# Antibody Fv against a DUF4351 domain-containing protein

Target, the DUF4351 domain-containing protein of Thiohalocapsa marina: MTGFVARFTEQGRQQGETHLVLRQLNRRLGSVPDAYRQRIESLLVEQIETLGEDLLDFTGPADLEAWLARH

Starting Fv, with heavy (HC) and light (LC) chains each numbered sequentially: VH: EVQLVQSGAEVKKPGSSVKVSCKASGYKFNPYVIHWVRQAPGQSLEWIGYIFTLLGVTDYNQKFKNRATLTVDNPTNTAYMELSSLRSEDTAFYYCVNSGETLHYWGQGTLVTVSS VL: DIQLTQSPSTLSASVGDRVTITCRASESISDNLINGLTWFQQKPGKAPKLLMYATDKLASGVPSRFSGSGSGTEFTLTISSLQPDDFATYYCQQSDFVRISFGQGTKVEVK

In silico complex, binder last:
């Protein structure tokens, strides 16, 4: 696999993970405000994956705000 | 234990503005989501909008979007709702509500009377 | 935004009656942990009091004669045996993250 194909595959994986995390947030909490959606779409892959784990413990919208303030 | 204490009743003229305060006390609710809800005498509950206290993100019921402004002063743990261009139809009890996991903690309400 | 319509608007009942209040949503309400249907009880001159949350969970201190159920667009609050303390106005409420709406209320009054 060339570096081009690996980079393309990594970008696709990042976009898929971000989409999944946003869907999970919407399912747990409801429609995320656009300002927070934009913040989440700009996260690094490692941060997106951390959010994906942490959101399992969210009990309300304020938990997302606190998470974003720390990251 | 969370308590929400609101400012006292106000009498206002049409066309003026009102600013209602809501002071939170309680050592486990930081950050908050604060909602503002009103109820005209004998009428249904009406949602005005919300504010996230930490990052300051707001949104409003479309009915109030051009007249309502929600703010917080984090050092004093106080939220504010300002409603401008008051009309007689704005006569109501105004409530702040802390939305932790649920809309569990309501302020005592502030009667705003708009009379010509 | 989701509109909530309660029925009936007014309900006359006697102590001991089984009372059912319906809340209908204009769109399906997500079955998520926090944004299920909420019920409030309000007595004259007082702020609303949380009664039920997440569709079927009792708030702290609420008697077990209250129960909630429903999914999608139709939800109910049931009082299995009405008590004198239960004459009040009841509101349903939904939230979508932090955007909320209320039903117009159902007044339960003495027959």
């Amino acid at each position: 696999m060339t570096g081009f194909v690996a980079r393309f595959t990594e970008q696709g994986r990042q976009q898929g993970e971000t989409h999944l995390v946003l869907r999970q947030l919407n399912r747990r909490l409801g429609s995320v405000p656009d300002a927070y959606r934009q913040r989440i779409e700009s996260l690094l892959v490692e941060q997106i994956e951390t959010l994906g784990e942490d959101l399992l413990d969210f009990t309300g919208p304020a938990d997302l705000e606190a998470w974003l303030a720390r990251h | 234990e969370v308590q929400l204490v609101q400012s006292g009743a106000e009498v206002k003229k049409p066309g003026s503005s009102v600013k209602v305060s809501c002071k939170a006390s309680g050592y486990k609710f930081n950050p908050y989501v604060i909602h503002w809800v009103r109820q005209a005498p004998g009428q249904s509950l009406e949602w005005i909008g919300y504010i996230f206290t930490l990052l300051g993100v707001t949104d409003y019921n479309q009915k109030f979007k051009n007249r309502a402004t929600l703010t917080v002063d984090n050092p004093t743990n106080t939220a504010y709702m300002e409603l401008s261009s008051l009309r007689s139809e704005d006569t109501a009890f105004y409530y702040c509500v802390n939305s932790g996991e649920t809309l569990h903690y309501w302020g005592q309400g502030t009667l705003v009377t708009v009379s010509s | 935004d989701i509109q909530l319509t309660q029925s009936p608007s007014t309900l006359s009942a006697s102590v001991g009656d089984r009372v059912t209040i319906t809340c209908r949503a204009s769109e399906s309400i997500s079955d998520n942990l926090i944004n299920g249907l909420t019920w409030f009880q309000q007595k004259p001159g007082k702020a609303p009091k949380l009664l039920m949350y997440a569709t079927d969970k009792l708030a702290s201190g609420v008697p077990s004669r209250f129960s909630g159920s429903g999914s999608g667009t139709e939800f109910t609050l049931t009082i299995s045996s009405l008590q004198p303390d239960d004459f009040a106005t009841y509101y349903c409420q939904q939230s979508d993250f932090v955007r909320i709406s209320f039903g117009q209320g159902t007044k339960v009054e003495v027959k």

All structures and outcomes here are computed rather than measured, and real binding may differ.

## 1. HC Y50R

The predicted outcome of HC Y50R is a loss of affinity. In CDR-H2, the tyrosine only grazes target P33, and the arginine variant cannot be placed reliably. The ring may support the neighboring loops in a way that a flexible, charged side chain cannot. The starting design remains the reference, the best design so far.

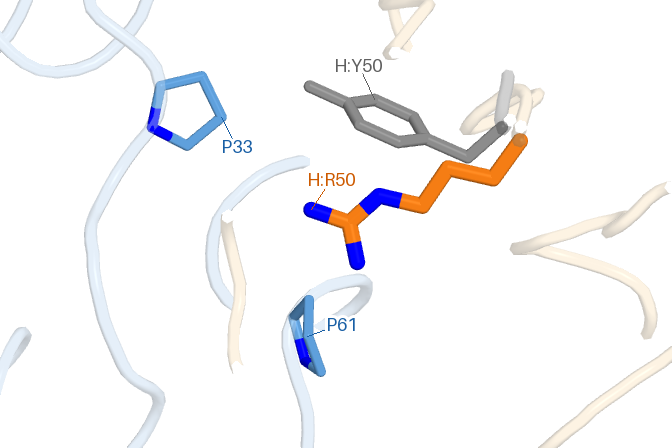
HC Y50R overlaid on the reference pose, with the old side chain gray, the new one orange, and target P33 and P61 blue. Only one of the repeated predictions is pictured each time, with dashes for its possible hydrogen bonds; only those that persist from model to model count as bonds in the text.

## 2. LC I34Q

For binding the target, LC I34Q is predicted to be about neutral. The CDR-L1 isoleucine rests against target T59. Glutamine keeps that contact, reaches target G60 and hydrogen-bonds to the T59 backbone. The new bond may only repay the cost of taking an amide out of water. The replacement is not kept.

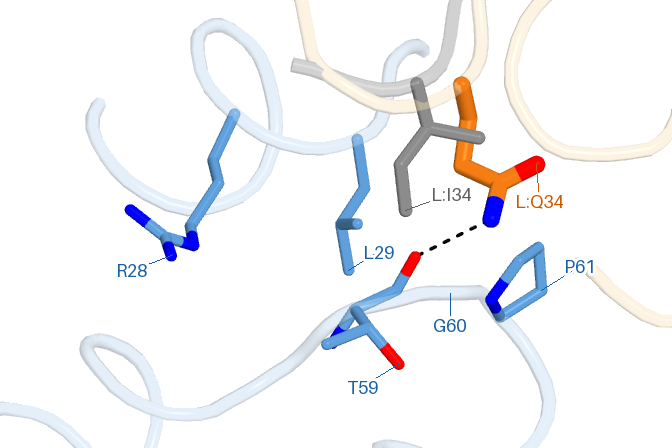
LC I34Q with target R28, L29, T59, G60 and P61.

## 3. HC F52Y and LC F97W

Carrying HC F52Y and LC F97W, the Fv is expected to bind more weakly than the reference. HC F52 lies against target Y36, P61 and E65. LC F97, in CDR-L3, covers target L29 through P33, plus P61 and L64, and pairs its backbone with that of L29. The variant has no dependable pose. These sites may lack room for larger, more polar rings, but neither replacement can be blamed alone.

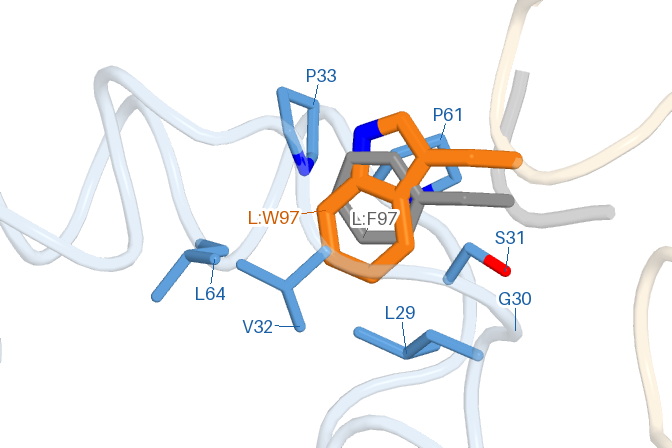
LC F97W with target L29 through P33, P61 and L64.

## 4. HC V57M and HC E101K

After HC V57M and HC E101K, modelled binding stays roughly level with the reference. In CDR-H2, methionine keeps valine's contact with target Y36 and adds A35. In CDR-H3, lysine still leans on target T59 but lacks glutamate's hydrogen bond to it, and LC N32 stops packing against target R27. The effects may be small or may cancel, and neither replacement is kept.

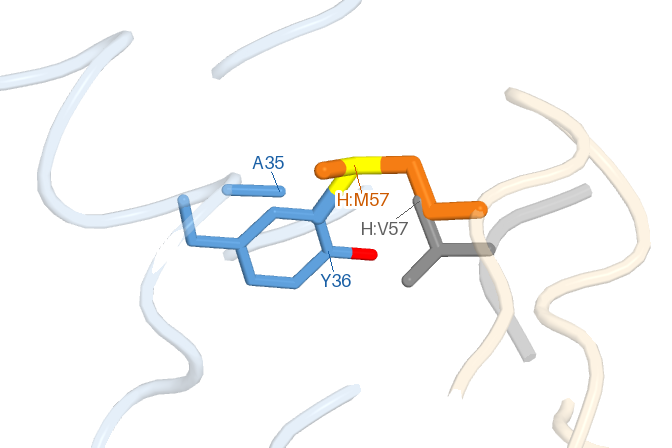
HC V57M beside target A35 and Y36.

## 5. HC G100H

HC G100H makes predicted binding stronger. Neither residue at this CDR-H3 position touches the target consistently, and HC L54 loses its contact with target A69, so the contacts do not explain the gain. Replacing a flexible glycine may steady the loop. This variant becomes the reference.

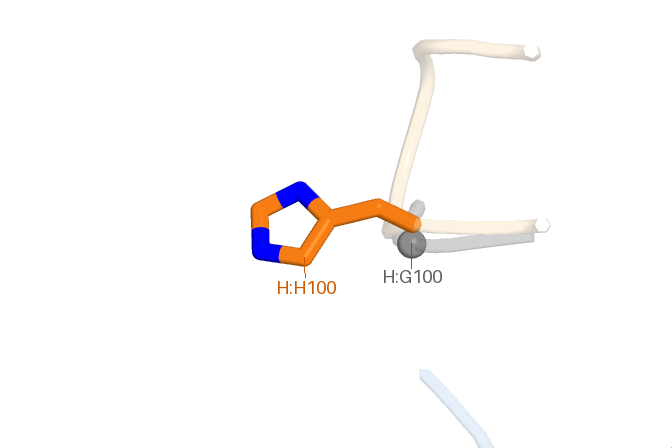
HC G100H, with no target residue near enough to draw.

## 6. HC Y32N

For HC Y32N, the prediction is a gain of affinity. Tyrosine and asparagine alike only brush target A62 and E65 from CDR-H1, but HC L54 regains target A69. The smaller side chain perhaps lets the nearby loops settle against this target helix. The new reference carries both HC Y32N and HC G100H.

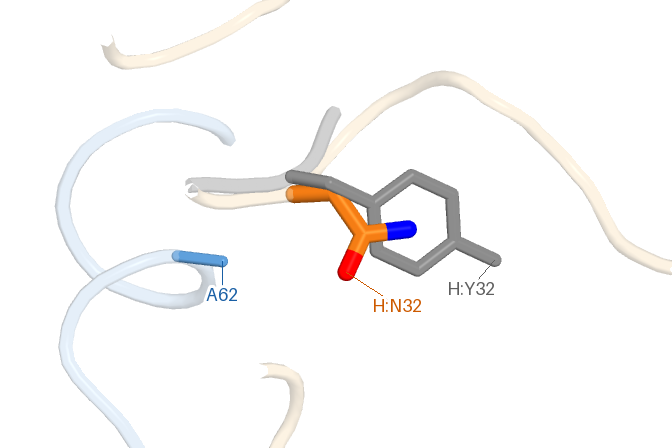
HC Y32N near target A62.

## 7. LC L33V

As far as computed binding goes, LC L33V is detrimental. The CDR-L1 leucine sits against target L29, whereas valine only skims target R27 and R28. HC E101 also loses its hydrogen bond to target T59. Valine is probably too short to preserve the hydrophobic contact, and leucine stays.

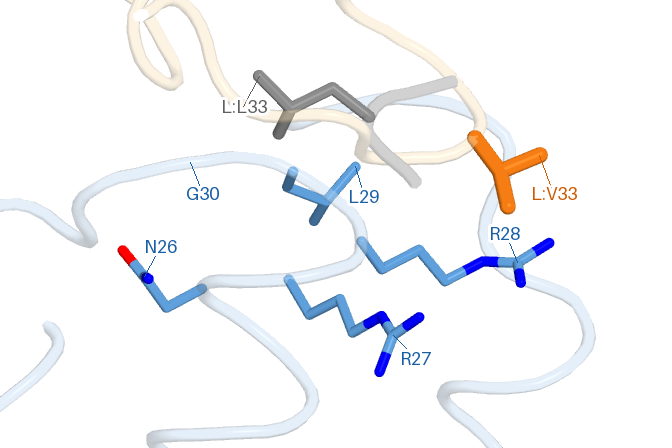
LC L33V with target N26 through G30.

## 8. HC F52W and HC L55V

With HC F52W and HC L55V, the predicted interaction is far weaker than the reference's. Both original CDR-H2 residues press against target Y36 and E65, and the HC L55 backbone hydrogen-bonds to E65. The variant yields no trustworthy pose. A bulkier ring and a shorter aliphatic side chain may spoil this shared fit, though their separate effects are unknown. Both are discarded.

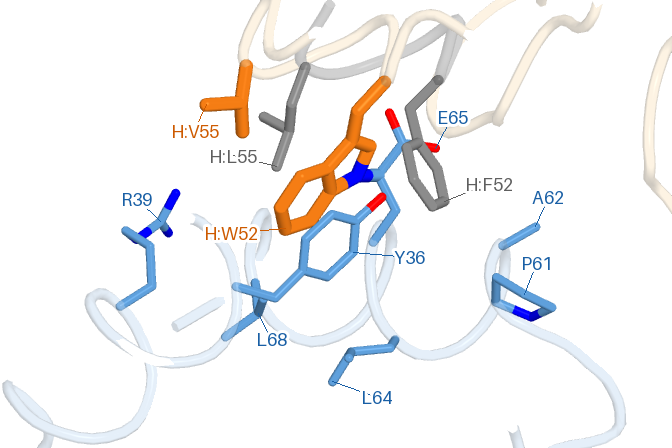
HC F52W and HC L55V with target residues including Y36, P61 and E65.

## 9. HC L54R

Modelled binding falls sharply after HC L54R. Like leucine, the CDR-H2 arginine contacts target E65 and A69 and bonds to E65 through its backbone, while elsewhere LC I34 stops packing against target R28. These contacts hardly explain so large a drop. Arginine gains no salt bridge with E65, so its charge may be partly buried without compensation. The reference stands.

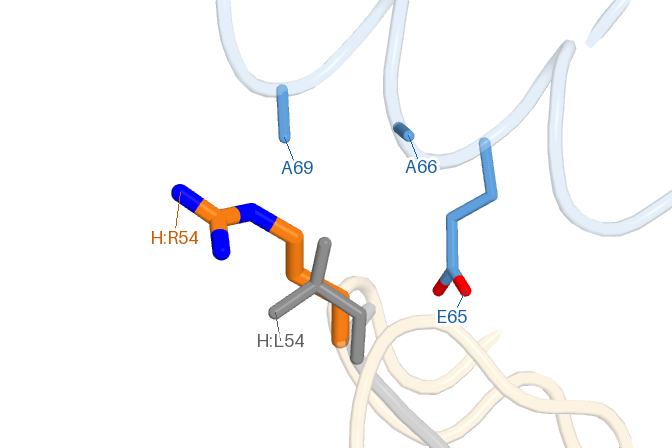
HC L54R against target E65, A66 and A69.

## 10. LC D96I

LC D96I makes expected binding much weaker. The CDR-L3 aspartate hydrogen-bonds to both the backbone and the side chain of target S31. An isoleucine side chain can make neither bond, and the variant's placement is uncertain. The aspartate probably anchors this target loop, and it is retained.

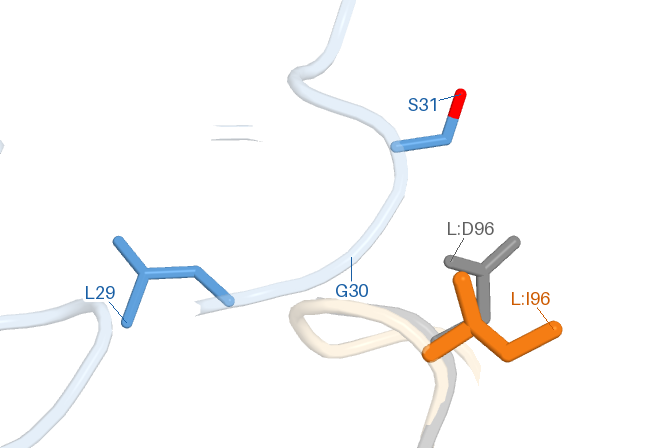
LC D96I beside target L29, G30 and S31.

## 11. HC L55R

The computed result of HC L55R is a loss of affinity. Arginine forms a salt bridge with target E65 and reaches A69, but gives up leucine's contact with target Y36 and its backbone bond to E65. It also brings a positive charge close to target R39. HC L54 shifts from target A69 to A66 and loses its own backbone bond to E65. Repulsion and the lost bonds plausibly outweigh the salt bridge, and the replacement is dropped.

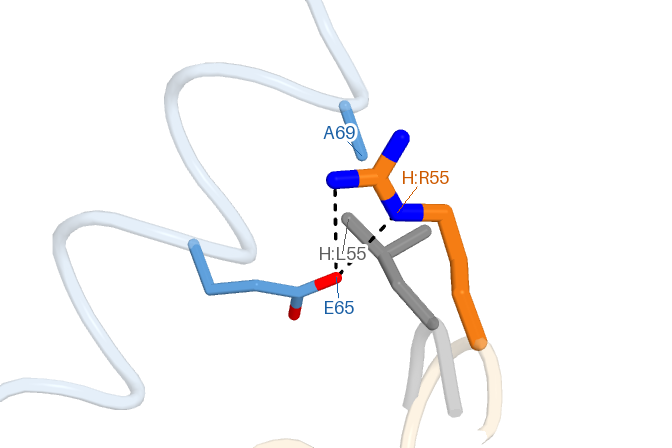
HC L55R with target E65 and A69, the old binder overlaid on the new pose.

## 12. HC L55I

For predicted binding, HC L55I is highly detrimental. Isoleucine keeps the contact with target Y36 and the backbone bond to E65, but no longer packs against E65. HC L54, HC V57 and LC L33 lose target A69, A35 and L29 respectively, and HC E101 nears the like-charged target D63. New contacts from LC N32 and LC N35 do not make up the difference. Branching nearer the backbone may shift how the Fv sits, which suggests that shape matters here as well as hydrophobicity. Leucine stays.

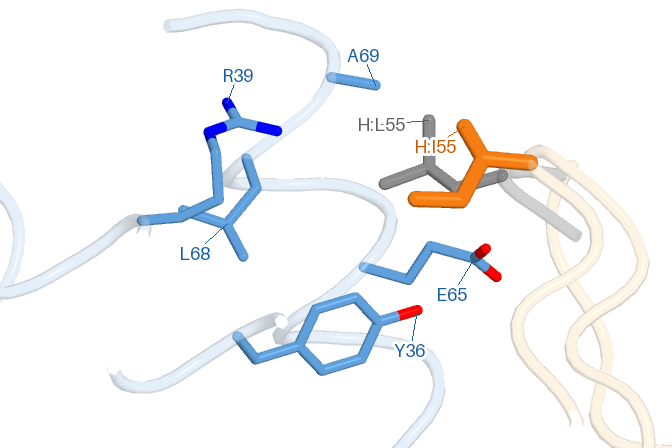
HC L55I among target Y36, R39, E65, L68 and A69.

## 13. HC L55H and LC F97Y

Carrying HC L55H and LC F97Y, the Fv has a weaker modelled interaction than the reference. Histidine loses leucine's hold on target Y36 and E65 and merely grazes A69. Tyrosine keeps most of phenylalanine's contacts, trades target G30 for Y36 and hydrogen-bonds to E65. Meanwhile HC F52 loses target Y36, and HC L54 loses its backbone bond to E65. The loosened CDR-H2 may account for the result, but either replacement could cause it. Neither is kept.

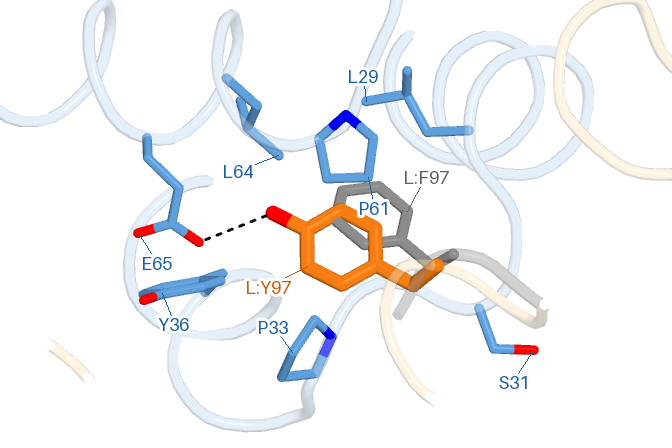
LC F97Y with target residues including L29, Y36, P61 and E65.

## 14. HC H104Y and LC V98A

After HC H104Y and LC V98A, computed binding moves upward. Neither histidine nor tyrosine at this CDR-H3 position makes lasting contact with the target. In CDR-L3, alanine scarcely reaches target P61, where valine packs. HC F52 gains target A62 and LC F97 gains Y36, while HC L55 loses Y36 and HC E101 loses its hydrogen bond to target T59. The two phenylalanines may seat better, though neither replacement can be credited alone. Both enter the reference.

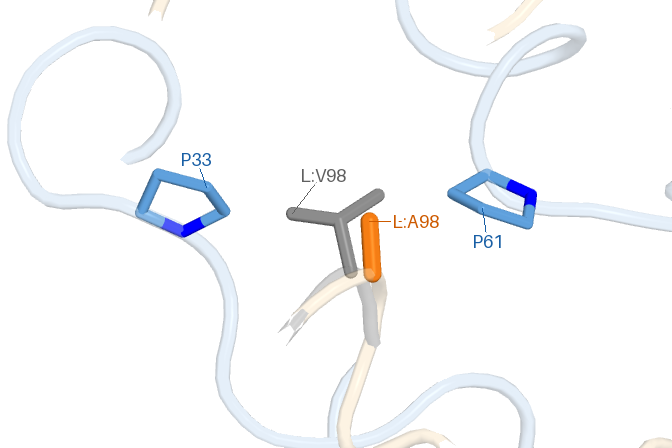
LC V98A near target P33 and P61.

## 15. LC I34E

LC I34E makes predicted binding weaker. In this reference, isoleucine lies against target R28, L29 and T59 and shares a backbone hydrogen bond with R28. Glutamate retains only a glancing contact with L29. Since glutamine is tolerated in step 2, charge is a likelier problem than polarity, although the two steps start from different references. The replacement is not kept.

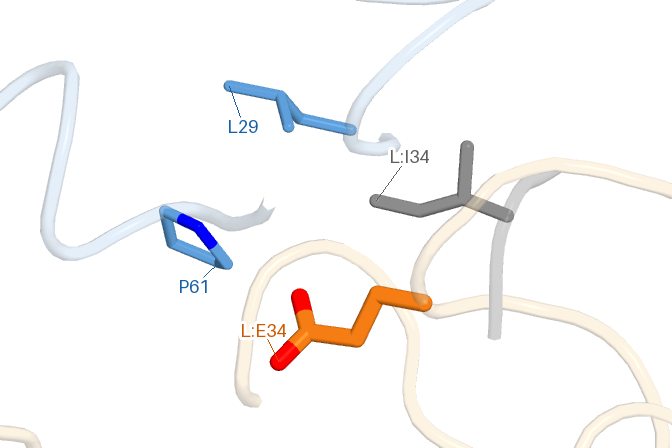
LC I34E with target L29 and P61, the old binder overlaid on the new pose.

## Final design

The best design carries HC Y32N, HC G100H, HC H104Y and LC V98A: VH: EVQLVQSGAEVKKPGSSVKVSCKASGYKFNPNVIHWVRQAPGQSLEWIGYIFTLLGVTDYNQKFKNRATLTVDNPTNTAYMELSSLRSEDTAFYYCVNSHETLYYWGQGTLVTVSS VL: DIQLTQSPSTLSASVGDRVTITCRASESISDNLINGLTWFQQKPGKAPKLLMYATDKLASGVPSRFSGSGSGTEFTLTISSLQPDDFATYYCQQSDFARISFGQGTKVEVK

It is predicted to bind far better than the starting Fv, with moderate confidence in the modelled interface.

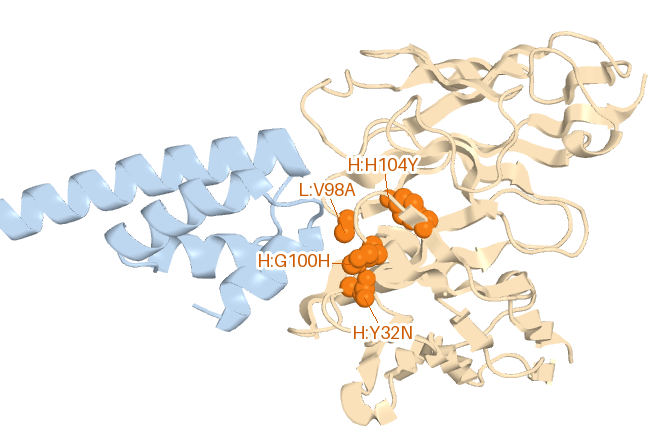
The final complex, with the target pale blue, the binder pale orange and the side chains that differ from the start as orange spheres.

## What the target wants

The predictions favor phenylalanine at two central positions: LC F97, between the target's L29 to P33 stretch and its P61 and L64, and HC F52, against target Y36, P61, A62 and E65. They favor leucines at HC 54 and 55, with both backbones bonded to target E65. On the light chain, they favor aliphatic LC L33 and LC I34 against target L29, and a hydrogen-bonding LC D96 at target S31. HC 57 and 101 appear more tolerant, at least when replaced together.

Replacements to avoid are arginine at HC 50, 54 or 55, glutamate at LC 34 and isoleucine at LC 96. Even conservative swaps such as HC L55I and LC L33V lower predicted affinity. Enlarging the central rings also looks unfavorable, though it is tested only in paired replacements. The predicted gains come from positions with little or no direct contact, where a change may help the existing interface fit more closely.